# An antibody Fv against a four-helix bundle

The surface covered by this antibody Fv included helical segments and loops of a four-helix bundle protein from the Patescibacteria group, and it mixed charged side chains with nonpolar ones. All structures here were computed, and each verdict came from a prediction of the interface, not from a measured affinity.

The target sequence, possibly one domain of the protein: MFKFETLEVWKKSVEFANLMIEIADCIPRNYQYSFGDQLRRAGLSVPNCIAEGNGRRSTKESNQLYNVSKGSVYECINIIIILDMRKLIDWSIFDKRKVYKLAEEIAKMLTGLMRRK

The starting Fv: VH: DVQLQESGPSLVKPSQTLSLTCSVTGDSIGSAVLSWIRKFPGNRLEYMGYVLKSGKKNYNPSLKSRISITRDTSKNQYYLDLNSVTTEDTATYYCANTFPDYWGQGTLVTVSA VL: DIVLTQSPATLSVTPGNSVSLSCRASQSIKEHLHWYQQKSHESPRLLIKAANILLSGIPSRFSGSGSGTDFTLSINSVETEDFGMYFCQQRKDGNRTFGGGTKLEIK

A model of the two together, with the target as the first chain:
Amino acid sequence: MFKFETLEVWKKSVEFANLMIEIADCIPRNYQYSFGDQLRRAGLSVPNCIAEGNGRRSTKESNQLYNVSKGSVYECINIIIILDMRKLIDWSIFDKRKVYKLAEEIAKMLTGLMRRK
Amino acid sequence: DVQLQESGPSLVKPSQTLSLTCSVTGDSIGSAVLSWIRKFPGNRLEYMGYVLKSGKKNYNPSLKSRISITRDTSKNQYYLDLNSVTTEDTATYYCANTFPDYWGQGTLVTVSA
Amino acid sequence: DIVLTQSPATLSVTPGNSVSLSCRASQSIKEHLHWYQQKSHESPRLLIKAANILLSGIPSRFSGSGSGTDFTLSINSVETEDFGMYFCQQRKDGNRTFGGGTKLEIK
């Protein structure tokens, strides 16, 4: 069991990444190569950068990757906003408030983590 | 080109289980959301339920006690089971993906003694 | 559950004239109303999503309007290929229902 697997922010980021992938899977087929692929990549980047940052030898290197992870949370929300403006997300399947709540929680946890170090 | 094709029996006796298969071709990723919809004689449409790629499911409450929707990701196939059918379940059954915006051709199932 | 009432049940029109089809929801569904066309011996086709967004490849003579409980599908200058069934569908909160349909037929 790797050390990053015990991080609360990592657990929440995996949940968030899975939610981004499910949303991307459900947008219309003709938007998959554009918005779908971008949302999947940004979503996966959140937990990936947390795991990689946890494995770095210095706090400075770790915080650089945690900051990239936070940027990827913002990128996901930006893509969600654009998809929602174009009515490409089926909010009968997904919960918009949960999406925003998870994103806010992860961003706050990452900010707090970087300030302690 | 995504293609959806329903298959299964065209005649089912009352009290039995209606079982249908939806086969998806031309989609290397597989359908993320697959829905079952039926059209009754007289042109009324009824949404039955869906399954996500994750396995998460949602059923029409009126069918919840009798319906099961499942998937086999290795075969890119999706299944509808409707238990304890009556003549009122006679309909054309469609599988469809997201929204839905791609529908199968539909298969007529008659429930008759 | 949310009931969608479509009117009229049948609409007879001469090609070239314009028509409007109504869909009324039993409670507010905001803009979560979608329009489908089904011609004889074909599967339904999505025309309009989210009340007023025309799908790619759908002729511009089709348009949608409304929000809340009252929705309209309009066809400007009906063509012979437009005859068939039209269904509205709502998808608010996971409970998905269809209207009873409007048959558009030649006068």

Binder residues carry HC (heavy chain) or LC (light chain) and are numbered sequentially along each chain, without an antibody numbering scheme. All other residues belong to the target. Each candidate was made from, and compared with, the best design so far, called the parent.

## The heavy chain around C26 and P28

The first candidate combined HC F99L in CDR-H3 with HC Y102F, and was predicted to bind about as tightly as the parent. HC F99 had packed on P28, whereas leucine only grazed that region. HC Y102 had rested against R29, and phenylalanine found no steady partner. New contacts from HC D27 to R29, including a salt bridge, and from HC S54 to E22 may have offset these losses. The parent was kept.

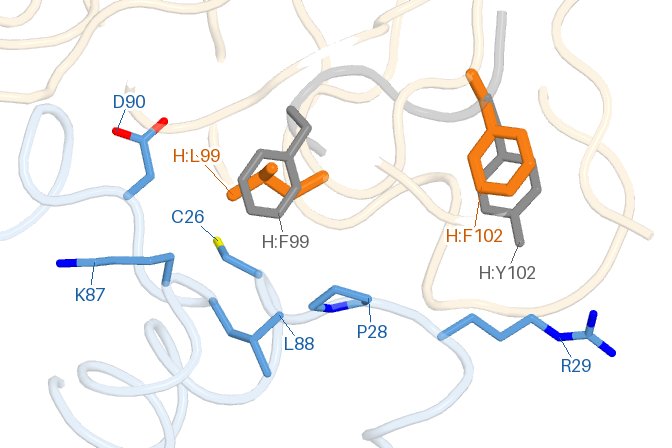
HC F99L and HC Y102F near C26, P28, R29 and L88, with old side chains in gray, new ones in orange and target residues in blue. Each close-up shows one of several predicted models, with close polar atoms joined by dashes; the text counts only contacts that most of the models share.

HC V33D, in CDR-H1, was computed to be unfavorable. Valine had packed against C26, and with aspartate the complex could not be modelled with confidence. A carboxylate is costly to withdraw from water, and acidic E22 and D25 lay nearby, so the site probably suited a negative charge poorly.

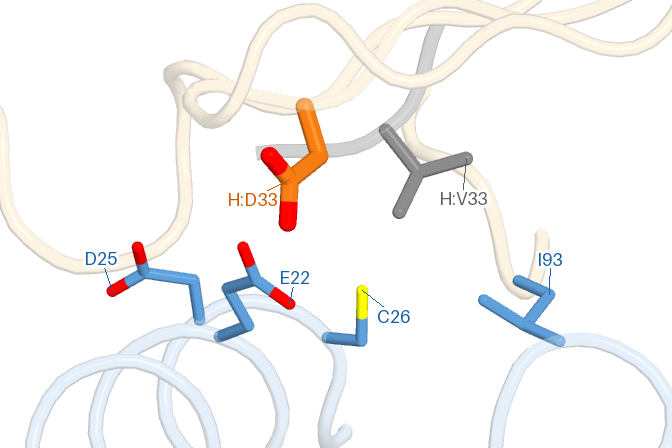
HC V33D with E22, D25, C26 and I93.

Pairing HC V33F with LC R91K in CDR-L3 made no clear difference to the calculation. The phenylalanine packed on I93 instead of C26, while the lysine formed a salt bridge with D90, which the arginine had only skirted. HC D27 again paired with R29. A larger nonpolar group seemed acceptable at HC 33, at least in this combination, but neither mutation was retained.

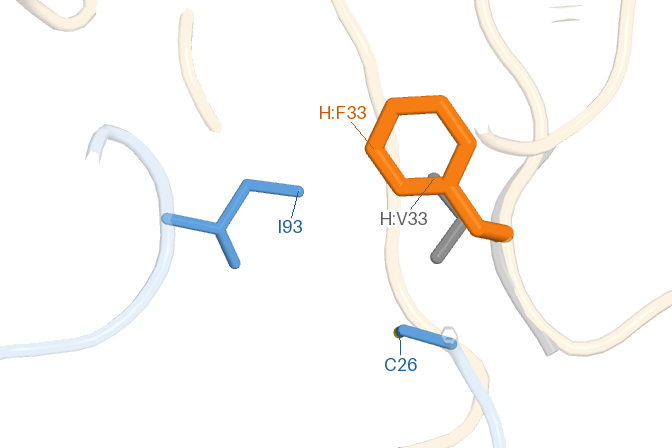
HC V33F with C26 and I93.

## CDR-H2 between the helix and I93

HC K53R was predicted to bind more tightly. Lysine had hardly reached D25, but arginine formed a salt bridge with it and packed on I21. Its broad guanidinium group is well suited to pairing with a carboxylate, which plausibly outweighed the nearby positive charge of R40. In CDR-H1, HC D27 and HC I29 also gained contacts with target Y33. This candidate became the parent.

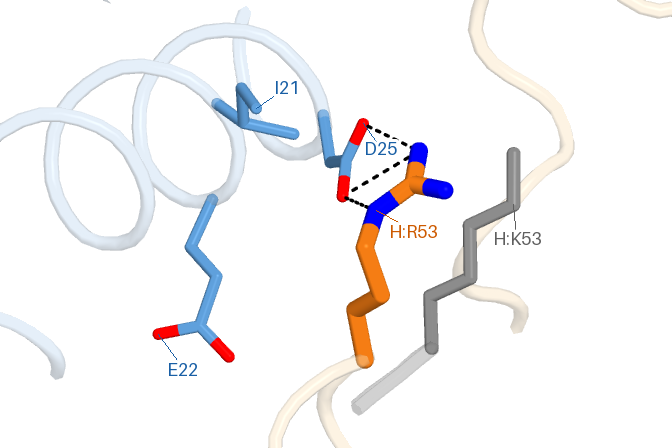
HC K53R with I21, E22 and D25.

The calculation strongly disfavored HC L52N. Leucine had lain against both E22 and I93, and the asparagine variant gave no reliable binding pose. The two side chains are similar in size, so the likely problem was replacing a nonpolar packing surface with an amide that needed hydrogen-bond partners.

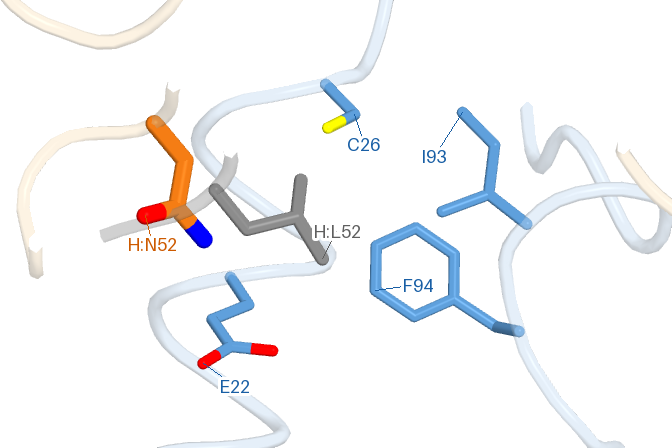
HC L52N with E22, C26, I93 and F94.

HC K56R was expected to help. Where lysine had only brushed I93, arginine donated a hydrogen bond to its backbone. The extra reach and additional donors of arginine probably made that bond accessible. LC R96 also came to pack on I93, although HC I29 lost contact with Q32. The new parent carried both CDR-H2 arginines.

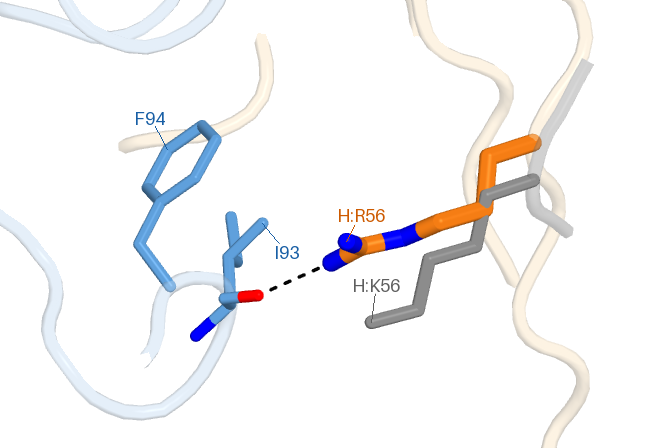
HC K56R with I93 and F94.

## The K87 to I93 loop and the heavy-chain flank

LC A50F, in CDR-L2, was predicted to bind more weakly. Both alanine and phenylalanine packed on K87, so the ring brought no new partner. Across the interface, HC L52 lost its packing on E22, HC R53 on I21 and HC V33 on D25, despite other new contacts with D25 and R29. The bulky ring may have shifted the Fv enough to disturb the heavy chain's fit.

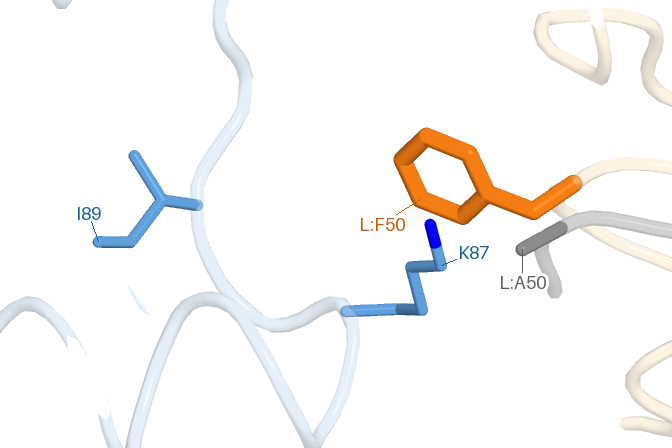
LC A50F with K87 and I89.

Together, HC L52M and HC D101N were computed to be unfavorable. Methionine preserved the leucine's packing on E22 and I93 and also reached F94. In CDR-H3, HC D101 had packed on P28 and hydrogen-bonded to the R29 backbone, whereas asparagine held no lasting contact. HC R53 also left I21, and HC S54 lost its backbone hydrogen bond to E22. Losing the aspartate was a plausible cause, but the two mutations were not separated.

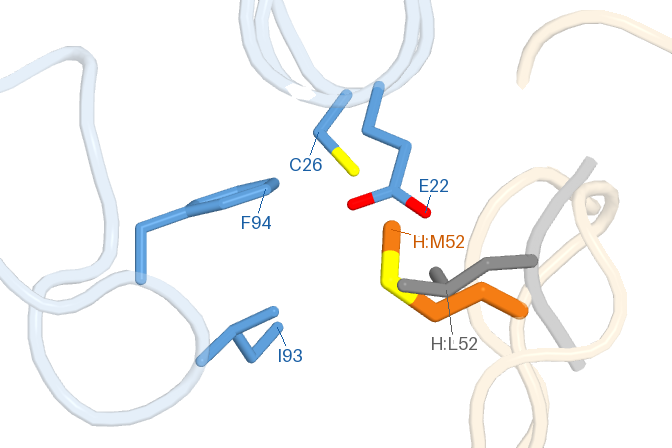
HC L52M with E22, C26, I93 and F94.

LC D93V, in CDR-L3, was expected to hurt. Aspartate had made only glancing contact with S92, and valine had no stable partner. Elsewhere, LC K49 exchanged its hydrogen bond to the R86 backbone for packing on L88, and HC I29 and LC R91 gained backbone hydrogen bonds. These mixed changes did not clearly explain the result.

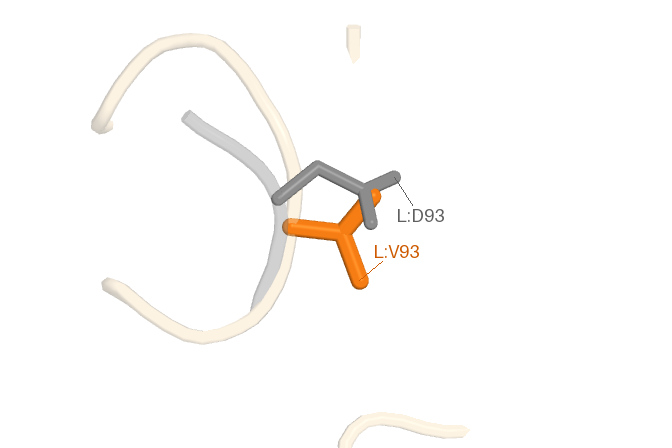
LC D93V, with no target residue close enough to be drawn.

The CDR-H1 pair HC I29M and HC G30D was disfavored by the calculation. Isoleucine had packed on target Y33, but methionine merely grazed R29. Glycine had been at the fringe of D25, Q32 and R40, and aspartate engaged none of them steadily. HC F99 also lost its packing on L88. Either the lost isoleucine contact or the loss of glycine's backbone freedom could have contributed.

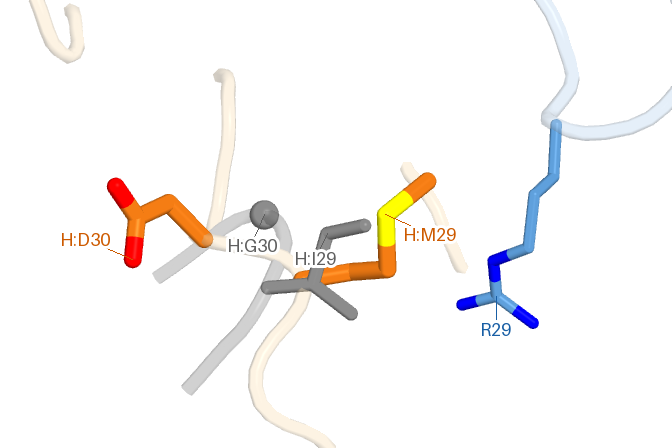
HC I29M and HC G30D near R29, with the old binder laid onto the new pose.

LC K49N in the framework, together with LC G94E in CDR-L3, was predicted to bind much more tightly. The lysine had hydrogen-bonded to the R86 backbone, and the shorter asparagine bonded to the K87 backbone instead. Glycine had lightly touched S92, and glutamate did little more, skimming S92 and I93. LC E31 gained packing on K87 and LC R96 a hydrogen bond to S92, while both LC R96 and HC L52 stopped packing on I93.

Removing a positive charge beside R86 and K87 may have let the light chain settle more comfortably on this loop. Neither mutation was tested alone, however, so the gain belonged to the pair, and both passed into the new parent.

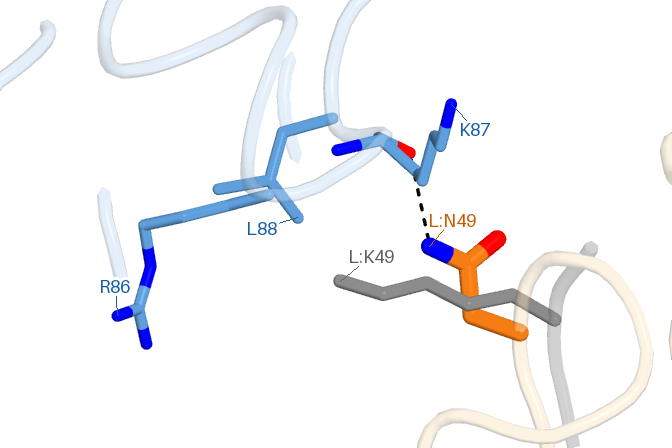
LC K49N with R86, K87 and L88.

## CDR-H1 and CDR-H2 at E22, I93 and Y33

HC S54K left predicted binding essentially unchanged. Serine had hydrogen-bonded to E22 through both its backbone and its side chain, while lysine stayed at the margin of N18 and E22. Packing of HC L52 on E22 and LC E31 on K87 also disappeared. The contacts did not explain why this cost so little, though they showed that an opposite charge nearby need not yield a salt bridge. The serine stayed.

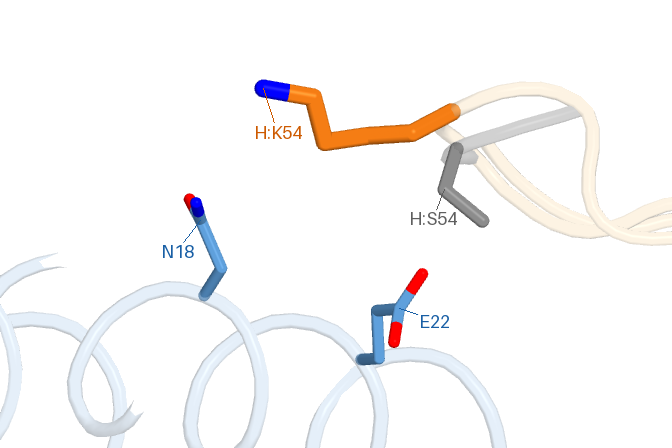
HC S54K with N18 and E22.

HC Y50D, in CDR-H2, was computed to be highly unfavorable. Tyrosine had packed against I93, and with aspartate no trustworthy pose emerged. A short, charged side chain probably could not replace the ring as a cover for this hydrophobic residue.

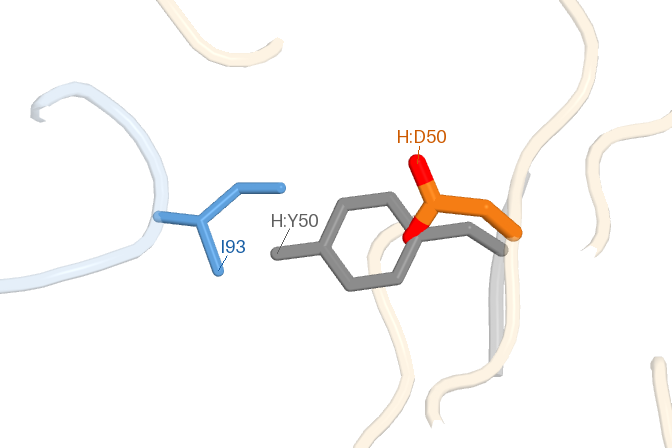
HC Y50D near I93, with the variant laid onto the earlier design's pose.

The calculation was indifferent to HC V33P. Valine packed on D25 in this parent, and proline packed on both D25 and C26, while LC E31 lost its packing on K87. Along with the phenylalanine and aspartate candidates, this suggested that nonpolar character mattered more than exact shape at HC 33. Valine was retained.

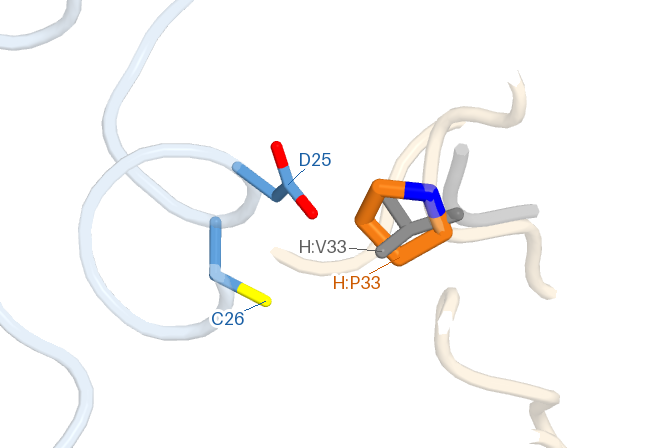
HC V33P with D25 and C26.

HC D27N was expected neither to help nor to hurt. Aspartate had both packed on target Y33 and hydrogen-bonded to it. Asparagine kept only the hydrogen bond, and LC E31 again lost its packing on K87. A neutral amide apparently served as well as a carboxylate here, and the parent stood.

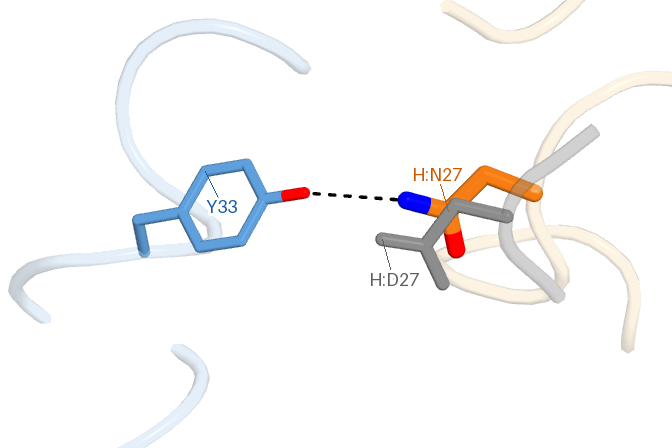
HC D27N with target Y33.

## What the surface asked of a binder

The best design carried HC K53R, HC K56R, LC K49N and LC G94E. It had a confidently modelled interface and was predicted to bind much more tightly than the starting Fv.

Its sequence: VH: DVQLQESGPSLVKPSQTLSLTCSVTGDSIGSAVLSWIRKFPGNRLEYMGYVLRSGRKNYNPSLKSRISITRDTSKNQYYLDLNSVTTEDTATYYCANTFPDYWGQGTLVTVSA VL: DIVLTQSPATLSVTPGNSVSLSCRASQSIKEHLHWYQQKSHESPRLLINAANILLSGIPSRFSGSGSGTDFTLSINSVETEDFGMYFCQQRKDENRTFGGGTKLEIK

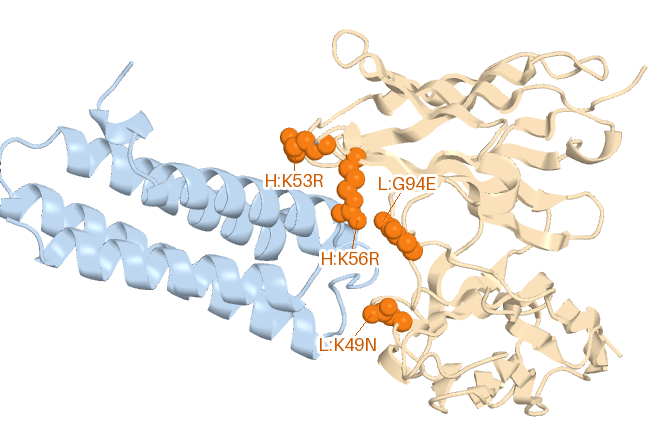
The whole final complex, with the target in pale blue, the binder in pale orange and the side chains that differ from the start as orange spheres.

The predictions favored a nonpolar center with polar contacts around it. HC Y50 covered I93, HC L52 lay against E22, and HC 33 accepted several nonpolar shapes near D25 and C26. Arginine was preferred to lysine at HC 53, facing D25 and I21, and at HC 56, facing the I93 backbone. HC I29 packed on target Y33, while HC F99 and HC D101 held the region around P28.

On the light chain, the calculations favored LC N49 and LC E94 as a pair, along with a small residue at LC 50 and aspartate over valine at LC 93. LC E31 complemented the charge of K87, and LC R91 and LC R96 that of D90. HC 27 and HC 54 each tolerated another polar residue. The changes to avoid, by these predictions, were a bulky ring at LC 50, aspartate at HC 33 and, above all, short polar or charged replacements for HC Y50 and HC L52.